The target is the flagellar hook-basal body complex protein FliE from Pseudomonadota.

Target sequence: MPVESIKQQVMSALDGAATSSVASPTDAKAFTDLVGGAVEGALEKQKLAETLSIQATQDPQSVNMQDLITAVSQAELSLQTMVTMRDKTVEAYTKIMDMPI

Starting binder sequence: MREEILRGLEELIEVNQRIIEDLKEAEKKSKSGKRRRILRSAYLSFHGLKEEFKEVAERFKRFL

The two are predicted to dock like this:
């Protein structure tokens, strides 16, 4: 059996095994930028909710419950958005990394 | 920017915890049963989301 035929089969198998592209540095930077923006927005919502929650501990009658619920809900939505973003990112990453050879 | 994001994730958890504690304290100080139920519902919902978010924050830290 010729050595060239065996080498060609092995090199083809190695090329097939190495066909998966890993996530590029550009994808990692896009993820980092997305997370950074979400963190900043979430912190803004959380600090607003904290202002009202502190007021509620000091003078519960002074706090409008509708305003408190709204602020807490906005903070919850901002965190839920980050949870959803994690799920979408993990799903995309898993599909890329688990591609069959 | 990575260090700033990591600090922000930790701050989110800390602020969230403080809000939960504040809502619990406000519930104890409220004389209205309706106000107490609203405050309890809010901090229970926030606590559940905080626990889920702690896992999210750990995952993000591993990616960064």
């Amino acid at each position: 059996m010729p050595v060239e035929s065996i080498k060609q089969q092995v090199m083809s198998a190695l090329d097939g095994a190495a066909t998966s592209s890993v996530a590029s540095p550009t994808d990692a930077k896009a993820f980092t930028d997305l997370v950074g923006g979400a963190v900043e927005g979430a912190l803004e919502k959380q600090k607003l909710a904290e202002t009202l929650s502190i007021q509620a501990t000091q003078d519960p009658q002074s706090v409008n419950m509708q305003d408190l619920i709204t602020a807490v809900s906005q903070a919850e939505l901002s965190l839920q958005t980050m949870v959803t973003m994690r799920d979408k990112t993990v799903e995309a990453y898993t599909k890329i990394m688990d591609m069959p050879i | 920017m990575r260090e700033e994001i990591l600090r922000g994730l930790e701050e989110l958890i800390e602020v969230n915890q403080r809000i939960i504690e504040d809502l619990k304290e406000a519930e104890k100080k409220s004389k209205s049963g309706k106000r107490r139920r609203i405050l309890r519902s809010a901090y229970l919902s926030f606590h559940g989301l905080k626990e889920e978010f702690k896992e999210v924050a750990e995952r993000f830290k591993r990616f960064l």

Every structure and every effect on binding described here is a computer prediction, not a measurement.

The first round makes the mutation K31R in a binder loop, where the lysine has no steady contact with the target. Predicted binding is preserved, and the starting design remains the running best. The arginine only grazes target Q61, so exchanging one positive side chain for another seems to matter little here.

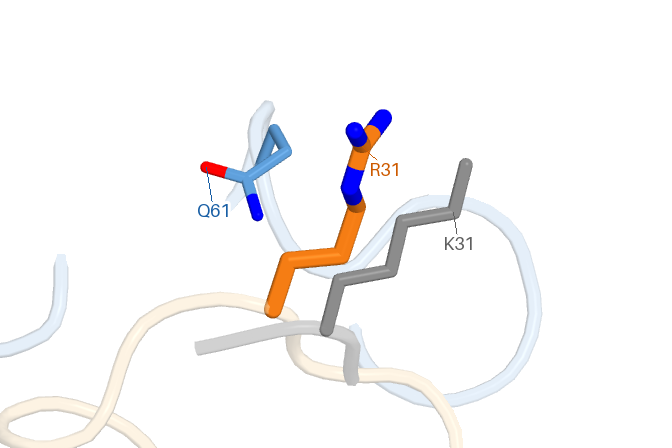
K31R near target Q61, with the old side chain in gray, the new one in orange and the target in blue. In every panel, a dashed line is a polar contact in that particular model; a bond that most other predictions lack is treated as absent in the text.

Next comes L12W/A26L/F63W. In the binder's first helix, L12 nestles among target V39, A42, L43, Q46, L79 and M82, and A26 meets target A56. In its second helix, F63 touches target F31 and T89. The probable effect is a severe impairment, and the mutations are dropped. No reliable bound arrangement emerges. All three side chains grow, so crowding is plausible, though none can be singled out.

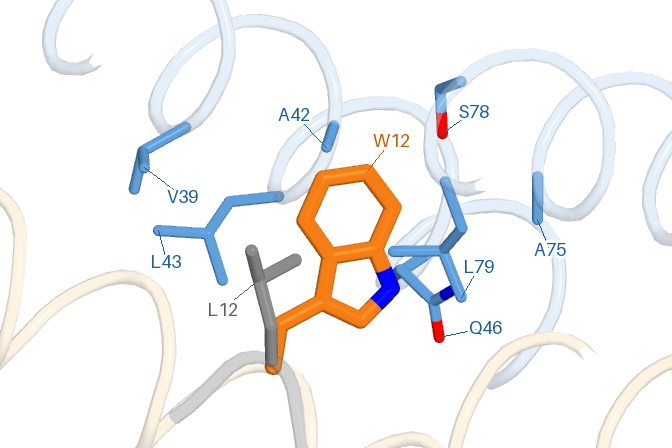
L12W laid onto the earlier design's pose, among target V39, A42, L43, Q46 and L79.

L12I/K29D/F46L revisits binder L12, along with K29, which hydrogen-bonds to the backbone of target T57, and F46, which rests on target V72, A75 and E76. Predicted binding improves, making this the running best. I12 no longer reaches target L79 or M82, D29 makes no steady contact, and L46 keeps only target E76. Elsewhere, binder N16 gains a hydrogen bond to target Q46. The helices may settle differently, but the contacts do not readily explain the gain.

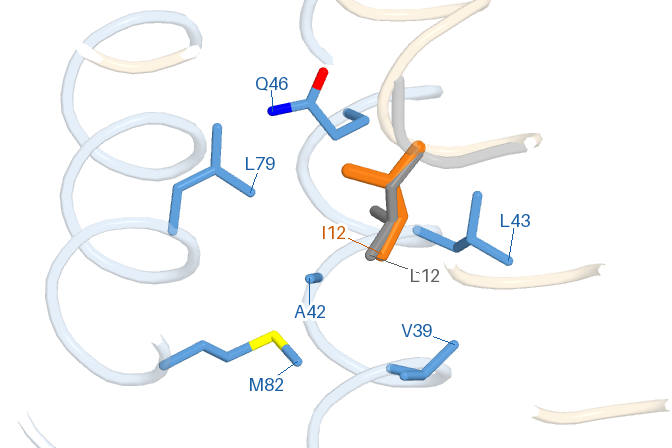
L12I beside target V39, A42, L43, Q46, L79 and M82.

L39Y changes a leucine in the binder's second helix that touches only target M65. The mutant is predicted to bind better and becomes the running best. The tyrosine keeps M65 and adds target A56 and L68, while binder A42 now meets target V72. The larger ring probably covers a nonpolar patch that leucine left partly open.

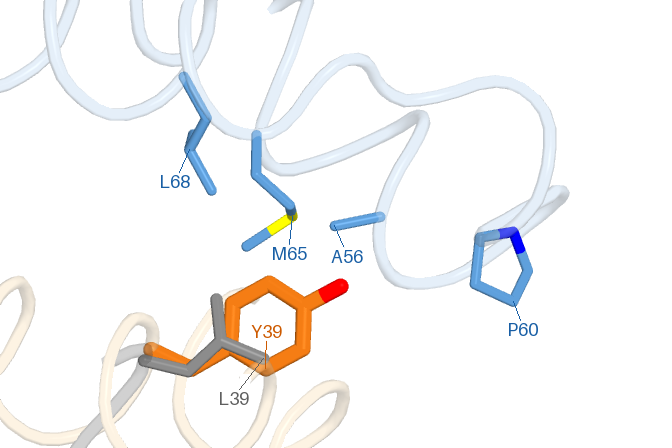
L39Y with target A56, P60, M65 and L68.

The following round tests N16K, replacing a first-helix asparagine that hydrogen-bonds to target Q46, with one bond involving backbone. The likely result is a large loss of binding, so N16 stays. Lysine still bonds to Q46 and reaches target L79, but the backbone bond disappears, as does binder I19's contact with Q46. A long, charged side chain may fit poorly so near the nonpolar core.

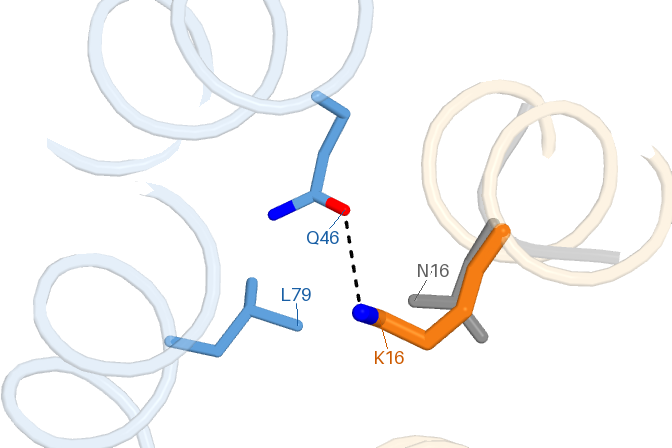
N16K beside target Q46 and L79.

In L23M/R35K/I38V, binder L23 starts against target S53 and L68, and I38 against target M65 and I69. Binder R35 touches M65 too and hydrogen-bonds to the backbone of target P60 and V63. Computed binding holds steady, and the running best is unchanged. M23 and V38 keep the same partners, while K35 retains only M65. These conservative swaps appear tolerable together, even without the arginine's hydrogen bonds.

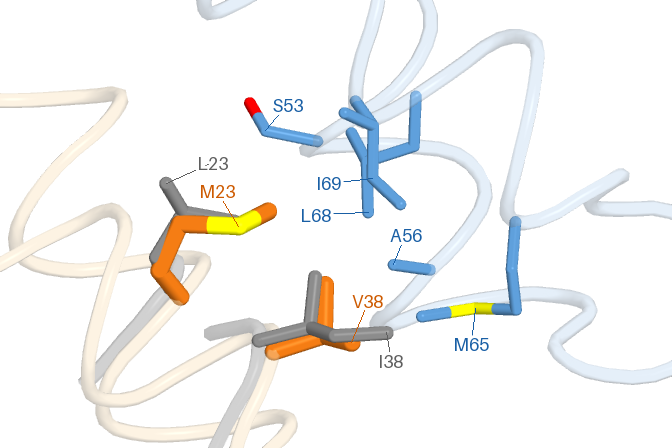
L23M and I38V with target S53, A56, M65, L68 and I69.

K31R is then tried on the current running best, where the loop lysine still lacks a steady partner. Predicted binding is again maintained, and the mutation is not kept. Arginine finds no lasting contact either, consistent with a position outside the interface.

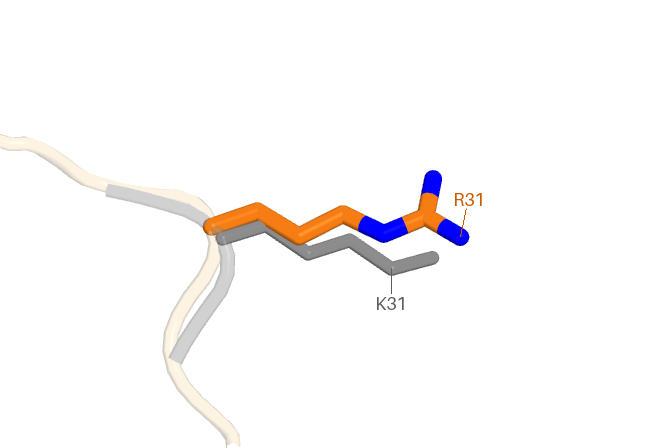
K31R, with no target residue close enough to be drawn.

E52Q removes the charge from a second-helix glutamate that just brushes target V83. It is a probable wash, and E52 stays. Glutamine makes the same faint contact, suggesting that the charge contributes little in this design.

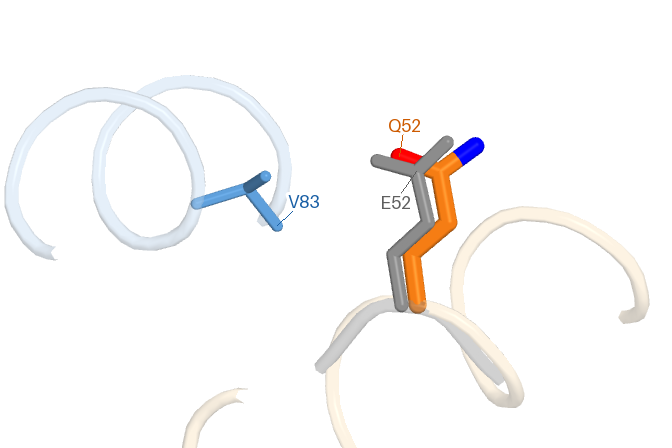
E52Q next to target V83.

I5D/I38E/F63A alters three nonpolar binder residues: I5 against target G36, I38 against target M65 and I69, and F63 against target F31, T89 and Y93. Binding is expected to deteriorate, and the set is discarded. D5 only skims the target, E38 loses I69, and A63 gives up all three of the ring's partners. Lost nonpolar coverage and acids placed against greasy surfaces probably share the blame.

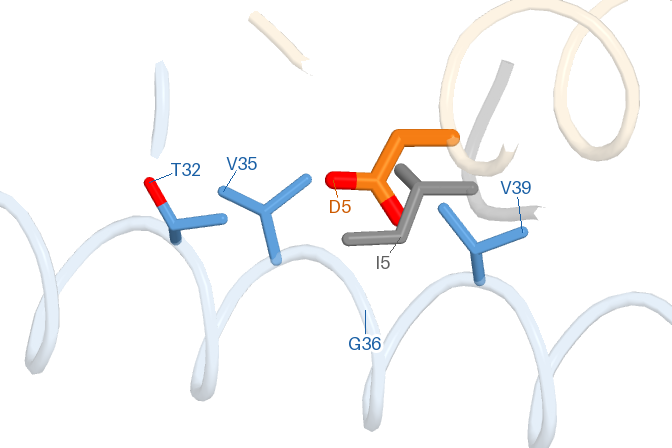
I5D near target T32, V35, G36 and V39.

I12W/V15H/R18K runs along the binder's first helix. I12 contacts target V39, A42, L43 and Q46, V15 lies against target Q46 and E50, and R18 forms a salt bridge with that glutamate. Predicted binding is sharply diminished, so the running best stands. The complex cannot be modelled with confidence. Both variants with tryptophan at position 12 behave this way, which suggests the ring is too large, although it is never tested alone.

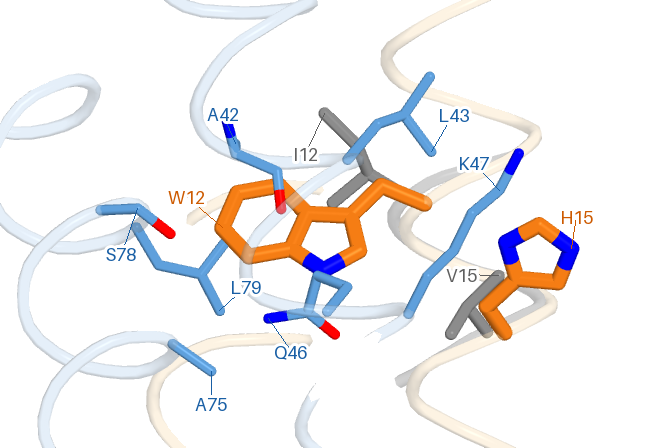
I12W and V15H laid onto the earlier design's pose, near target A42, L43, Q46, K47 and L79.

I12L/D22R/R59I restores the binder's original leucine and changes two charged residues. D22 hydrogen-bonds to target S53 and touches target I54 and T57, but sits near the like charge of target E50. R59 leans on target R86. The outcome is a probable improvement, and all three mutations enter the running best. L12 trades target Q46 for M82, R22 still touches S53, I54 and T57, and I59 reaches target V90 as well as R86. Binder E52 also forms a salt bridge with R86. Relief of two like-charge pairings is a plausible reason, but the individual contributions are unresolved.

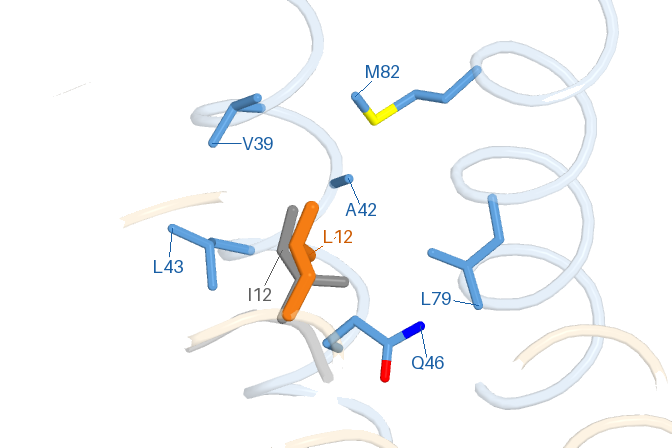
I12L among target V39, A42, L43, Q46, L79 and M82.

The next round is I5F/E11A/I19V. Binder I5 touches target T32 and G36, E11 contacts target L43 and pairs with target K47, and I19 lies across target Q46, A49 and E50. Predicted binding deteriorates badly, and none is retained. F5 shifts toward target V35 and V39, A11 cannot form the salt bridge, and V19 loses Q46. Binder L9 and L12 each lose a nonpolar partner too, so the first helix may sit less snugly.

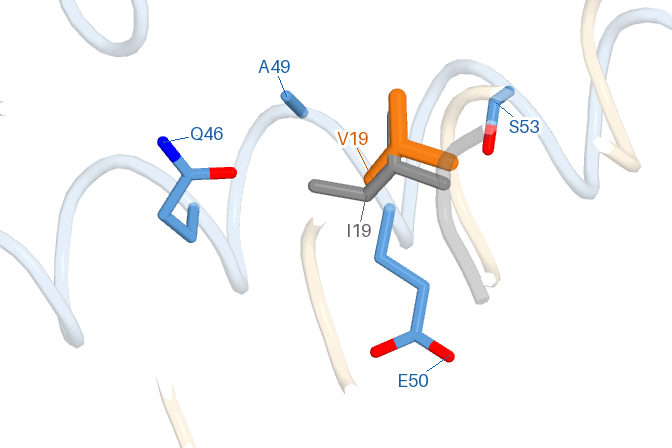
I19V with target Q46, A49, E50 and S53.

V15I/R18F/E25D changes binder V15, beside target Q46 and E50; R18, paired with target E50; and E25, resting on target T57. Modelled binding is greatly diminished, and the running best holds. No dependable placement is found, so new contacts cannot be read. Phenylalanine cannot replace arginine's salt bridge, which may be part of the cause.

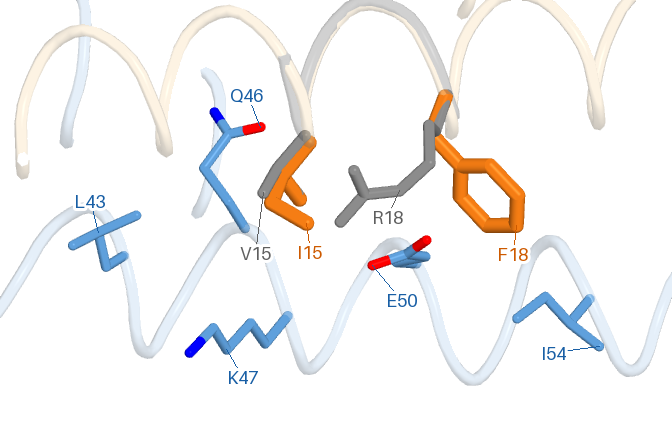
V15I and R18F laid onto the earlier design's pose, near target L43, Q46, K47, E50 and I54.

F53D/V56A/I59L moves to the binder's second helix, where F53 covers target L79 and M82, V56 meets target V83 and R86, and I59 touches target R86 and V90. This is a probable impairment and is set aside. D53 keeps only L79, A56 keeps only R86, and L59 shifts to target T89. Thinner packing and an acid beside a leucine are likely costs.

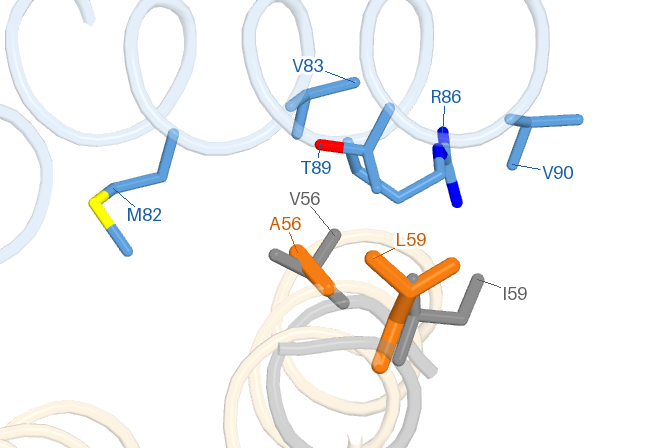
V56A and I59L with target M82, V83, R86, T89 and V90.

L12Q/V15I/A26G replaces binder L12, set among target V39, A42, L43 and M82; V15, against target Q46 and E50; and A26, against target A56. Predicted binding weakens, and the running best is kept. Q12 gains a backbone hydrogen bond with Q46 but loses V39, A42 and M82. I15 adds target K47, and G26 loses A56. A polar side chain probably suits the greasy pocket poorly, and glycine may also loosen the helix.

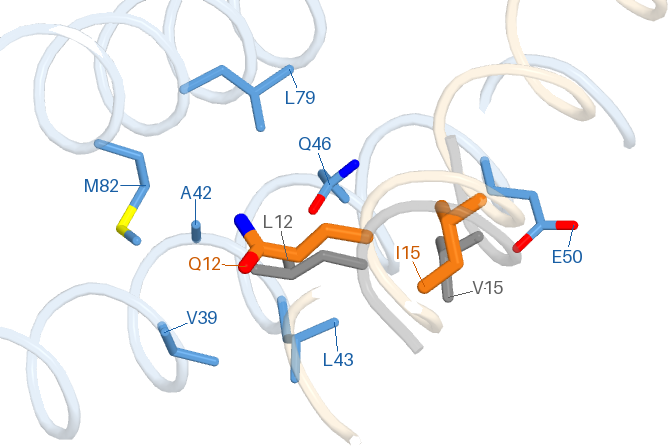
L12Q and V15I with target V39, A42, L43, Q46, E50, L79 and M82.

F53T changes only the binder ring that covers target L79 and M82. The mutant's predicted binding is diminished, so F53 stays. Threonine hardly reaches L79 and loses M82. As with aspartate earlier, a small polar residue seems unable to fill the phenylalanine's place.

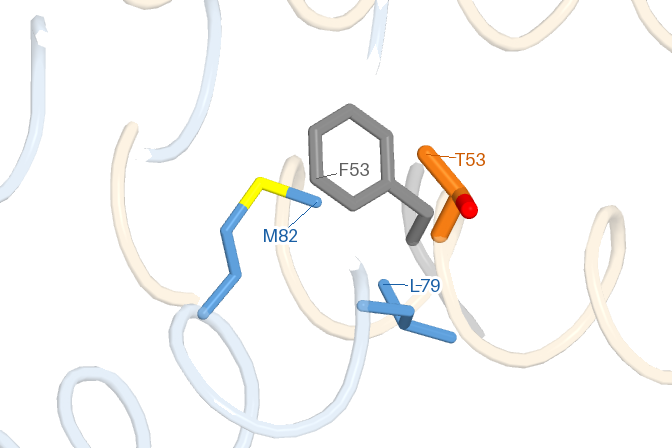
F53T beside target L79 and M82.

The best design overall is the one produced by I12L/D22R/R59I. It differs from the start by D22R/K29D/L39Y/F46L/R59I and is predicted to bind far better, with a confidently modelled interface.

Final binder sequence: MREEILRGLEELIEVNQRIIERLKEAEKDSKSGKRRRIYRSAYLSLHGLKEEFKEVAEIFKRFL

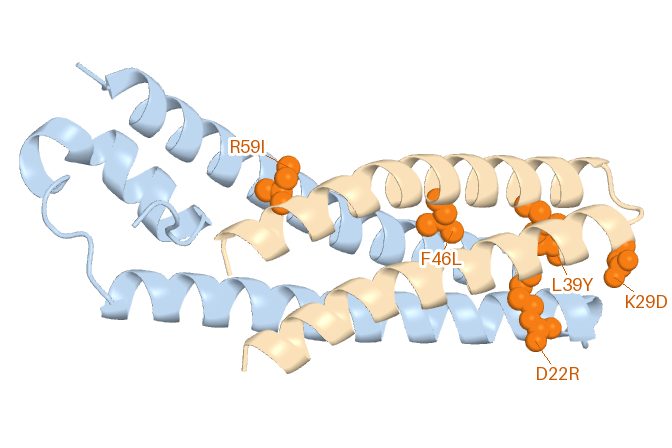
The final complex, with the target in pale blue, the binder in pale orange and the side chains that differ from the start as orange spheres.

For this target, the predictions favor two helices presenting a long, well-fitted nonpolar face. Binder position 12 suits leucine or isoleucine against target V39, A42 and L43. Single mutations support tyrosine at binder position 39, over target A56, M65 and L68, and phenylalanine at 53, over target L79 and M82. They also favor asparagine over lysine at 16. Binder F60, never varied, spans target F31, V35, M82, M85 and R86, and nonpolar residues at binder positions 5, 19, 38, 56 and 63 extend the face.

Around it, the predictions favor complementary charges, on the evidence of combined mutations: binder E11 with target K47, binder R18 with target E50, no acid at binder position 22 and a nonpolar residue at 59. Binder position 31 accepts lysine or arginine. The changes to avoid are tryptophan or a polar residue at 12, small polar residues at 53, and acids facing the target's nonpolar patches.